The target is a DUF4258 domain-containing protein from Actinomycetes, or possibly one domain of it. The binding site lies mostly across its beta strands, with help from nearby loops and a helix.

Target sequence: MRIHLGLVTATPSVERKLRSKHRGLTLADVRAAIQWPAVCASAWDDHPEYGRRLMAIGNDGRGEIVCYLTPIPYWDEDADTWALRTAWRL

The binder is a 120-residue nanobody, numbered sequentially rather than by an antibody scheme.

Starting sequence: QVQLQESGGGLVQAGGSLRLSCAASGSSFGFNLMGWYRQAPGKQRELLASIFISGGALYADSVKDRFTISRDNAKNTVYLQINSLKPEDTAVYYCNSLNFEGDDTLDDYWGQGTQVTVSS

All structures and shifts in binding here come from computation, not experiment. Every mutation is in the nanobody, and each mutant is built on and compared with the reference, the best design so far. Mutations carry forward only when a mutant becomes the reference.

## A57G, F100E and L106K

What happens when A57G, F100E and L106K come together? A57 grazes the target's A41, F100 lies against its M55, V66, Y68 and W88, and L106 also meets W88.

The mutant underperforms in silico and has no reliable pose. Putting charges against a largely hydrophobic patch is a plausible cause, though no single mutation can be blamed.

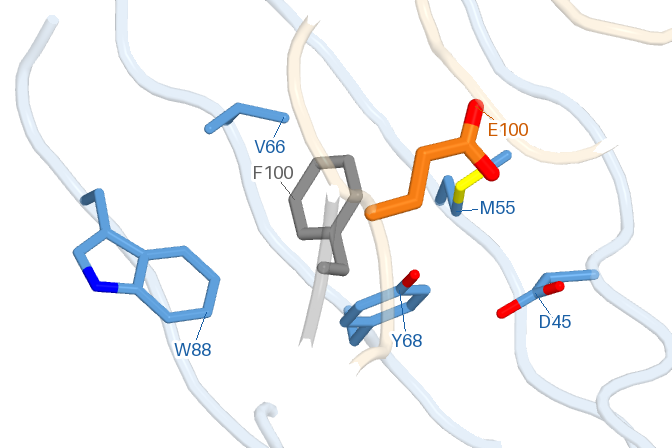
F100E overlaid on the earlier pose near the target's M55, V66, Y68 and W88, with the old side chain gray, the new one orange and target residues blue. Throughout, dashed lines are the polar contacts of just the one model drawn; some don't hold up in repeat predictions, and the text doesn't count them.

## L106V

Can valine stand in for CDR3's L106, which rests on the target's W88?

Predicted affinity is lower, and the binder's placement is uncertain. Valine is hydrophobic too, but may be too short to reach the tryptophan ring.

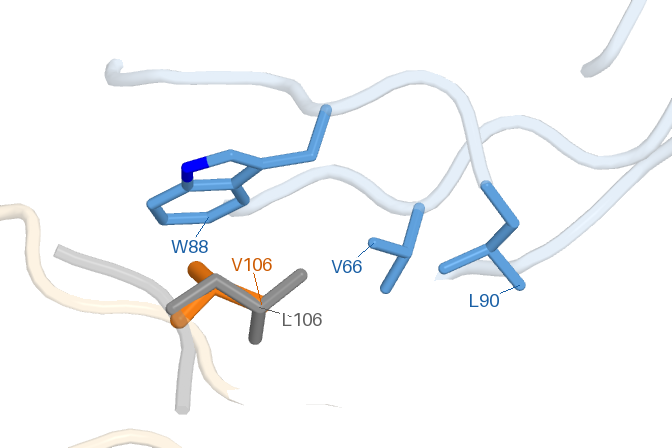
L106V beside the target's V66, W88 and L90.

## D104E

Does D104E matter to the salt bridge between CDR3's D104 and the target's helical K17?

It is predicted to be harmless, with no real gain. Glutamate forms the same bridge, probably because the flexible lysine accommodates either acid. D104 stays.

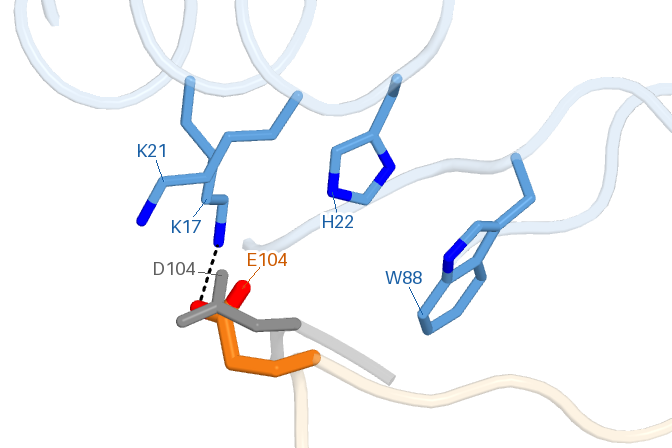
D104E with the target's K17, K21 and H22.

## F52H, L98V and F100I

How do F52H, L98V and F100I fare? F52, in CDR2, covers the target's A41 to A43 and M55 to I57. In CDR3, L98 touches the target's L90, and F100 its M55, V66, Y68 and W88.

This mutant is expected to be a weaker binder, and no trustworthy pose emerges. A polar histidine may suit that surface poorly, but the three effects cannot be separated.

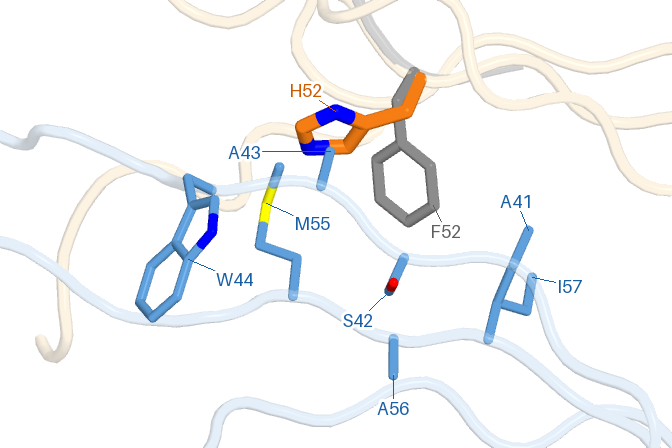
F52H overlaid on the earlier pose by the target's A41, A43, M55 and I57.

## F52L

What does F52L do on its own, on that same surface around the target's A43 and M55?

Predicted affinity is far higher, and this becomes the reference. Leucine keeps the old contacts except the target's A56. The binder's N32 and L33 now reach the target's M55 and V66 respectively, and its S50 hydrogen-bonds to the target's E64. A smaller side chain that is still hydrophobic may let these neighbors settle closer.

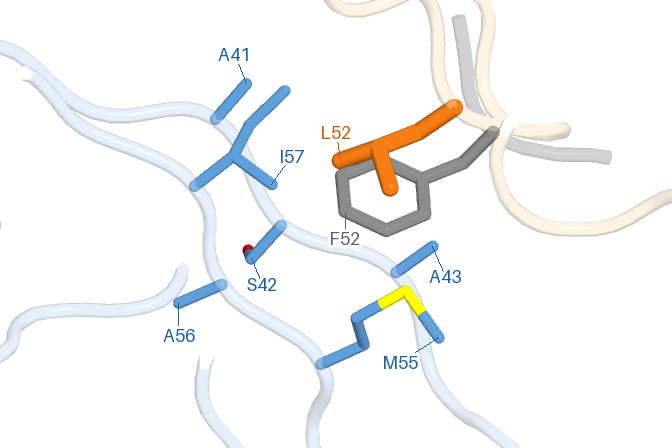
L52 replacing F52 against the target's A41 to A43, M55 and I57.

## D103Y

What follows from D103Y? CDR3's D103 forms salt bridges with the target's R53 and R85, and both touches T86 and makes a backbone hydrogen bond to it.

The mutant is predicted to bind more tightly and takes over as the reference. Tyrosine loses the bridges but lies against the target's Y50, R53, Y68, R85 and T86, with backbone hydrogen bonds to K17 and T86. Its longer reach into these aromatic rings and arginine chains probably repays the lost charge.

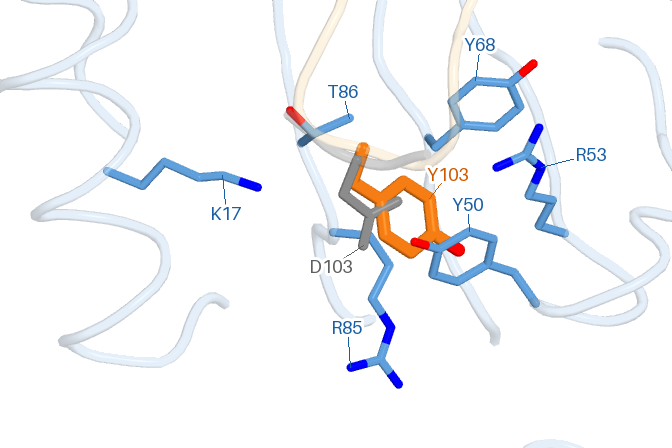
D103Y among the target's Y50, R53, Y68, R85 and T86.

## N32G, L58S and Y103N

What about N32G, L58S and Y103N? N32, in CDR1, hydrogen-bonds to the target's D45 and touches M55. CDR2's L58 meets the target's I57, G58 and E64, while Y103 occupies the site just described.

The mutant underperforms badly in silico, with no dependable pose. Each replacement is smaller, so packing may be lost in all three CDRs at once.

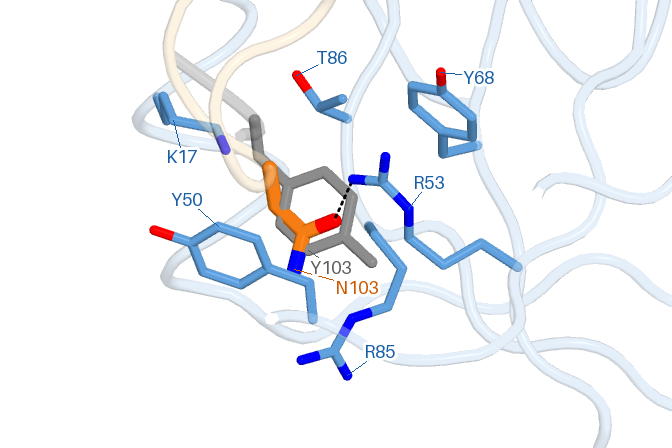
Y103N with the target's Y50, R53, Y68 and R85.

## L58T, Y103E and D104W

How does the interface respond to L58T, Y103E and D104W? L58 sits by the target's I57, Y103 among its tyrosines and arginines, and D104 pairs with its K17.

Predicted affinity is much lower, although new contacts form. T58 hydrogen-bonds to the target's E64, E103 bridges to its R53 and R85, and W104 lies on its K17, L18, H22 and T86. Losing the K17 salt bridge and the binder's S50 bond to E64 may outweigh these gains.

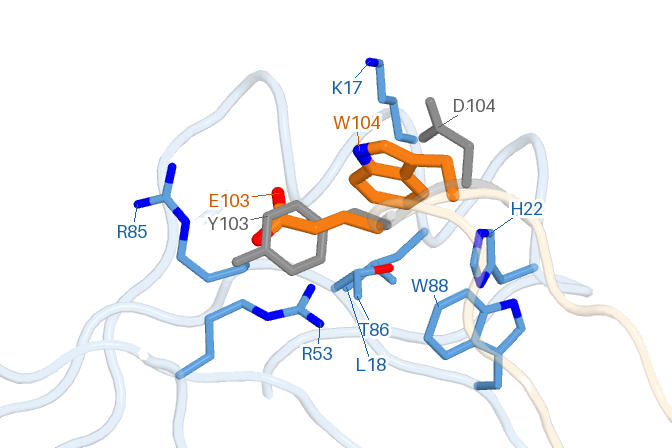
Y103E and D104W near the target's K17, H22, R53 and R85.

## A57V

What does A57V do in CDR2, where A57 only brushes the target's A41?

It is predicted to be harmful. Valine just skims the target's S42 and A43, and the pose shifts. The binder's framework gains contacts with the target's G61 and E64, while its F29, N32 and L33 lose others. The branched side chain may displace the binder while adding little itself.

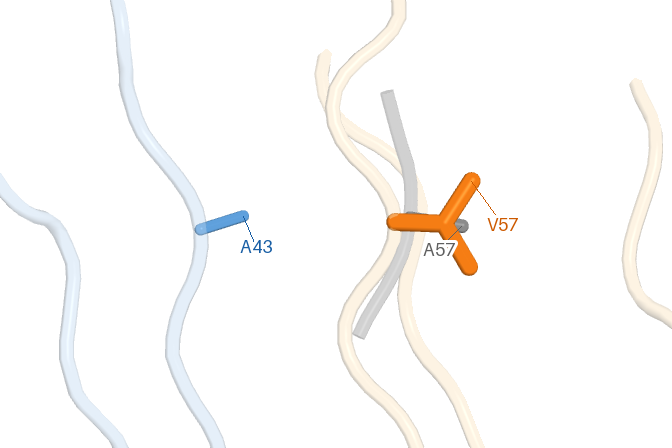
A57V near the target's A43, with the old binder overlaid on the new pose.

## F31P, F100I and T105I

How do F31P, F100I and T105I combine? F31, in CDR1, has no lasting contact, F100 covers the target's M55, V66, Y68 and W88, and T105 grazes W88.

The mutant outperforms in silico and is the new reference. I100 retains only the target's Y68 and W88. I105 now rests on W88 as the binder's L106 leaves it, and P31 stays clear of the target. Better packing at 105 or a stiffer CDR1 could explain the gain, but neither is isolated.

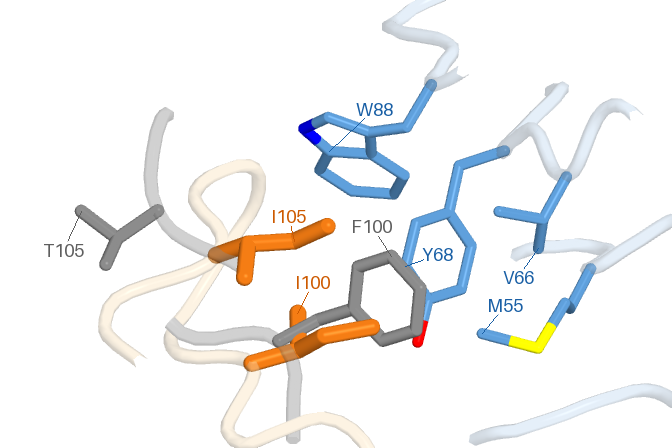
F100I and T105I with the target's M55, V66, Y68 and W88.

## G56I, Y103W and I105Y

What comes of G56I, Y103W and I105Y? CDR2's G56 brushes the target's A41, Y103 spans its Y50, R53, Y68, R85 and T86, and I105 contacts its W88.

The mutant is predicted to bind far more weakly. I56 makes only glancing contact, W103 keeps most of tyrosine's partners, and Y105 adds the target's H22. However, the binder's L47 and S50 lose their hold on the target's E64, suggesting that the combined bulk disturbs the fit elsewhere.

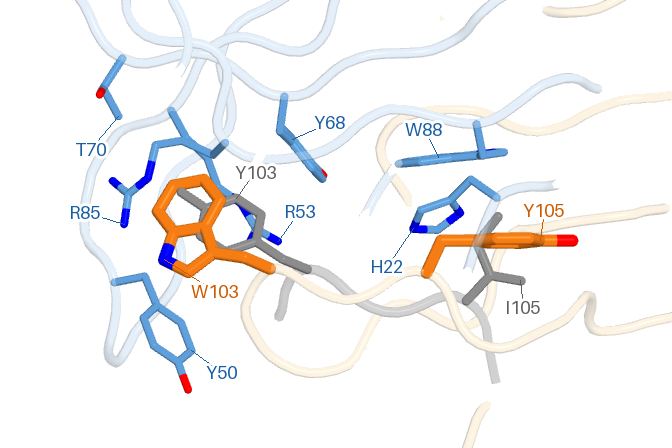
Y103W and I105Y near the target's H22, Y50, R53 and W88.

## S54I, G56H and L98D

Where do S54I, G56H and L98D lead? CDR2's S54 hydrogen-bonds to the backbone of the target's S42 and touches A43. G56 skims the target's A41, and L98 meets its L90.

Predicted affinity is far lower, and the pose is unresolved. Isoleucine cannot make serine's side-chain hydrogen bond, and aspartate brings a charge next to a leucine. Either might contribute, as might the histidine.

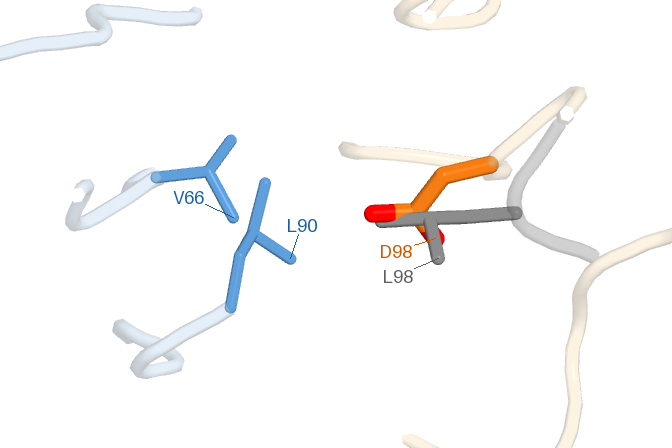
L98D overlaid on the earlier pose by the target's V66 and L90.

## G30P, G56N and D108V

What is the effect of G30P, G56N and D108V? Neither G30 in CDR1 nor D108 in CDR3 has a consistent partner, and G56 just reaches the target's A41.

This is expected to be a stronger binder, and it becomes the reference. N56 hydrogen-bonds to the backbone of the target's W44, V108 grazes its L90, and P30 makes no stable contact. The pose shifts, bringing the framework's Y37 onto the target's E64 and L90 and rearranging CDR1's contacts. The new hydrogen bond may help, but credit belongs to the set.

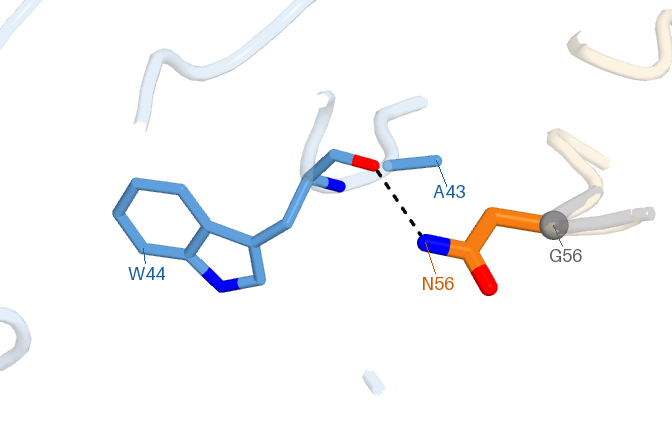
G56N by the target's A43 and W44, with the old binder overlaid on the new pose.

## L98A

How much does L98A matter, now that L98 lies against the target's V66 and L90?

Predicted affinity is essentially unchanged, although alanine holds neither contact. That packing seems dispensable in this design. The reference keeps L98.

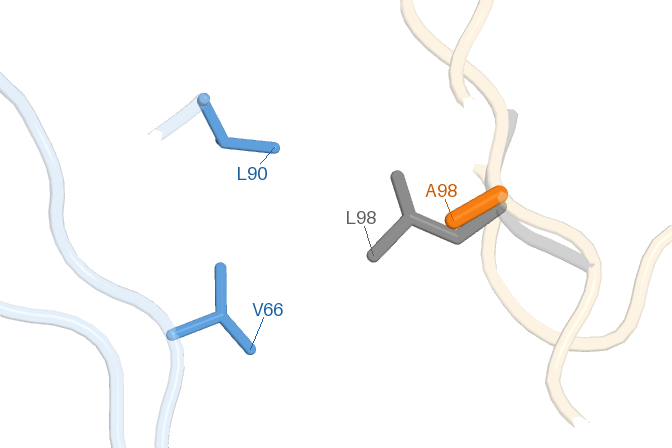
L98A beside the target's V66 and L90.

## Y103E

What does Y103E do alone, given Y103's contacts with the target's K17, Y50, R53, Y68, R85 and T86?

The mutant performs about equally in silico, so Y103 remains. Glutamate keeps the target's Y50 and T86 and forms a salt bridge with R85, while the binder's I105 picks up the target's V66. Charge pairing apparently offsets lost packing. Both tyrosine and glutamate reach Y50, which the original aspartate did not.

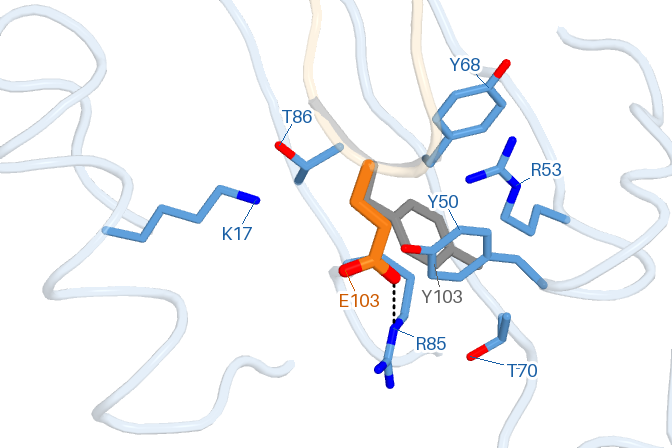
Y103E among the target's Y50, R53, R85 and T86.

## L58V

Can L58V substitute in CDR2, where L58 now covers the target's A41, S42, A43, M55 and I57?

The mutant is expected to be a much weaker binder. Valine keeps every partner but the target's I57, so leucine's length appears important for spanning this patch. The earlier mutants with short residues here also fell far behind, though they carried other mutations.

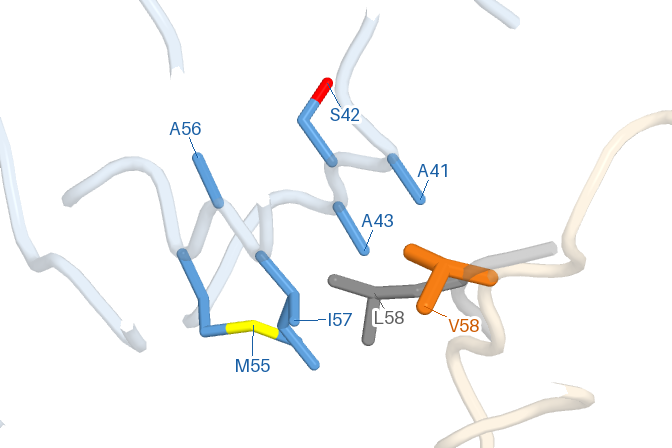
L58V against the target's A41 to A43, M55 and I57.

## G102A

Does G102A affect CDR3, where G102 makes a backbone hydrogen bond to the target's R53?

The mutation is predicted to be neutral and is not kept. The bond survives, as it needs no side chain, and the added methyl touches the target's Y50 without evident benefit.

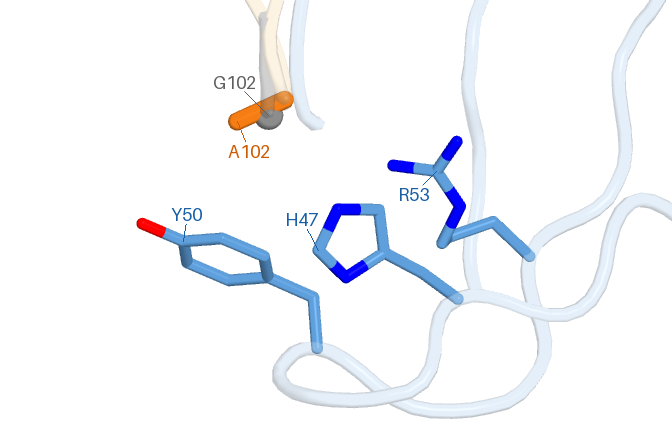
G102A near the target's Y50 and R53.

## G102W, D104W and V108W

How do G102W, D104W and V108W fare together? G102 bonds to the target's R53, D104 pairs with its K17, and V108 brushes its L90.

Predicted affinity is much lower. W102 lies on the target's Y50 and R53 and W108 on its L90, but W104 hardly reaches its W88. The R53 hydrogen bond and K17 salt bridge vanish, and the binder's Y103 leaves the target's Y68. The added packing probably cannot repay those losses.

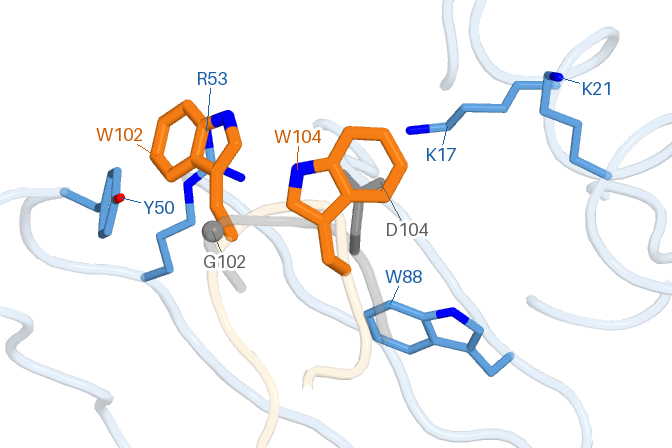
G102W and D104W with the target's K17, Y50, R53 and W88.

## L98V

What does L98V do by itself to L98's contacts with the target's V66 and L90?

The mutant is predicted to bind about as tightly, and the reference stands. Valine touches the target's W88 instead. Like alanine, it suggests that this position tolerates smaller nonpolar residues.

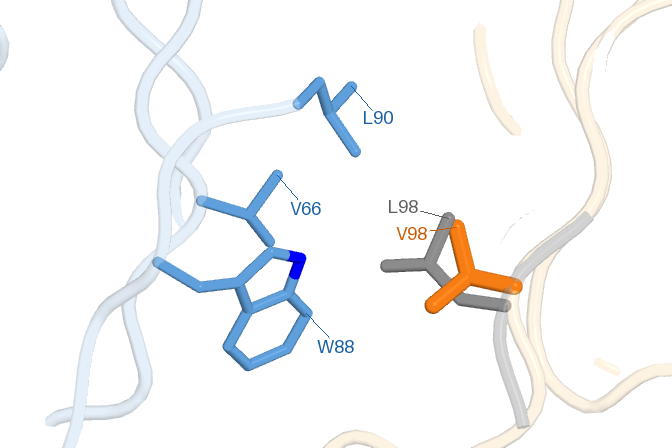
L98V with the target's V66, W88 and L90.

## What this target wants

The best design carries G30P, F31P, F52L, G56N, F100I, D103Y, T105I and D108V. Its modelled interface is confident, and it is predicted to bind far more tightly than the start.

Final sequence: QVQLQESGGGLVQAGGSLRLSCAASGSSFPPNLMGWYRQAPGKQRELLASILISGNALYADSVKDRFTISRDNAKNTVYLQINSLKPEDTAVYYCNSLNIEGYDILDVYWGQGTQVTVSS

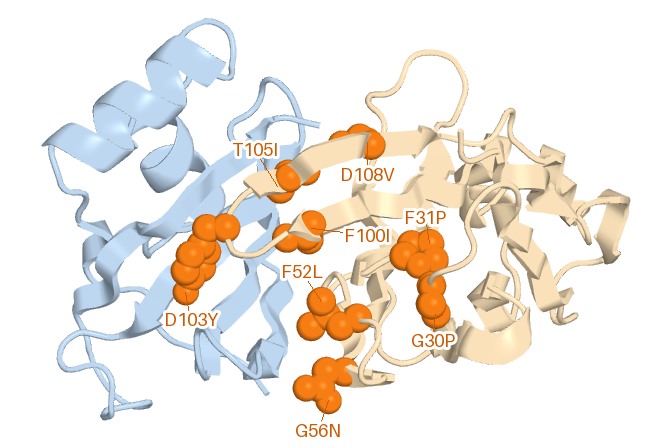
The final complex, with the target pale blue, the binder pale orange and side chains that differ from the start as orange spheres.

The predictions favor leucines at binder positions 52 and 58, covering the strand surface around the target's M55. Position 52 does much better with leucine than phenylalanine, while 58 does much worse with valine. Nearby, the binder's N56 bonds to the target's backbone, and its framework residues Y37 and R45 engage the target's E64.

In CDR3, the predictions favor a side chain at 103 that reaches the target's Y50 and R85, either tyrosine or glutamate, and an acid at 104 for the target's K17. The best design also places isoleucines at 100 and 105 against the target's Y68 and W88, though these arrived together with another mutation. Position 98 tolerates alanine or valine, and 102 tolerates alanine.

The predictions argue against valine at binder position 57 and against shortening a leucine at 58, or at 106 while it covers the target's W88. Less certainly, since the evidence comes from combined mutations, they disfavor charges against the hydrophobic patches, tryptophan at 104, and several bulky additions at once.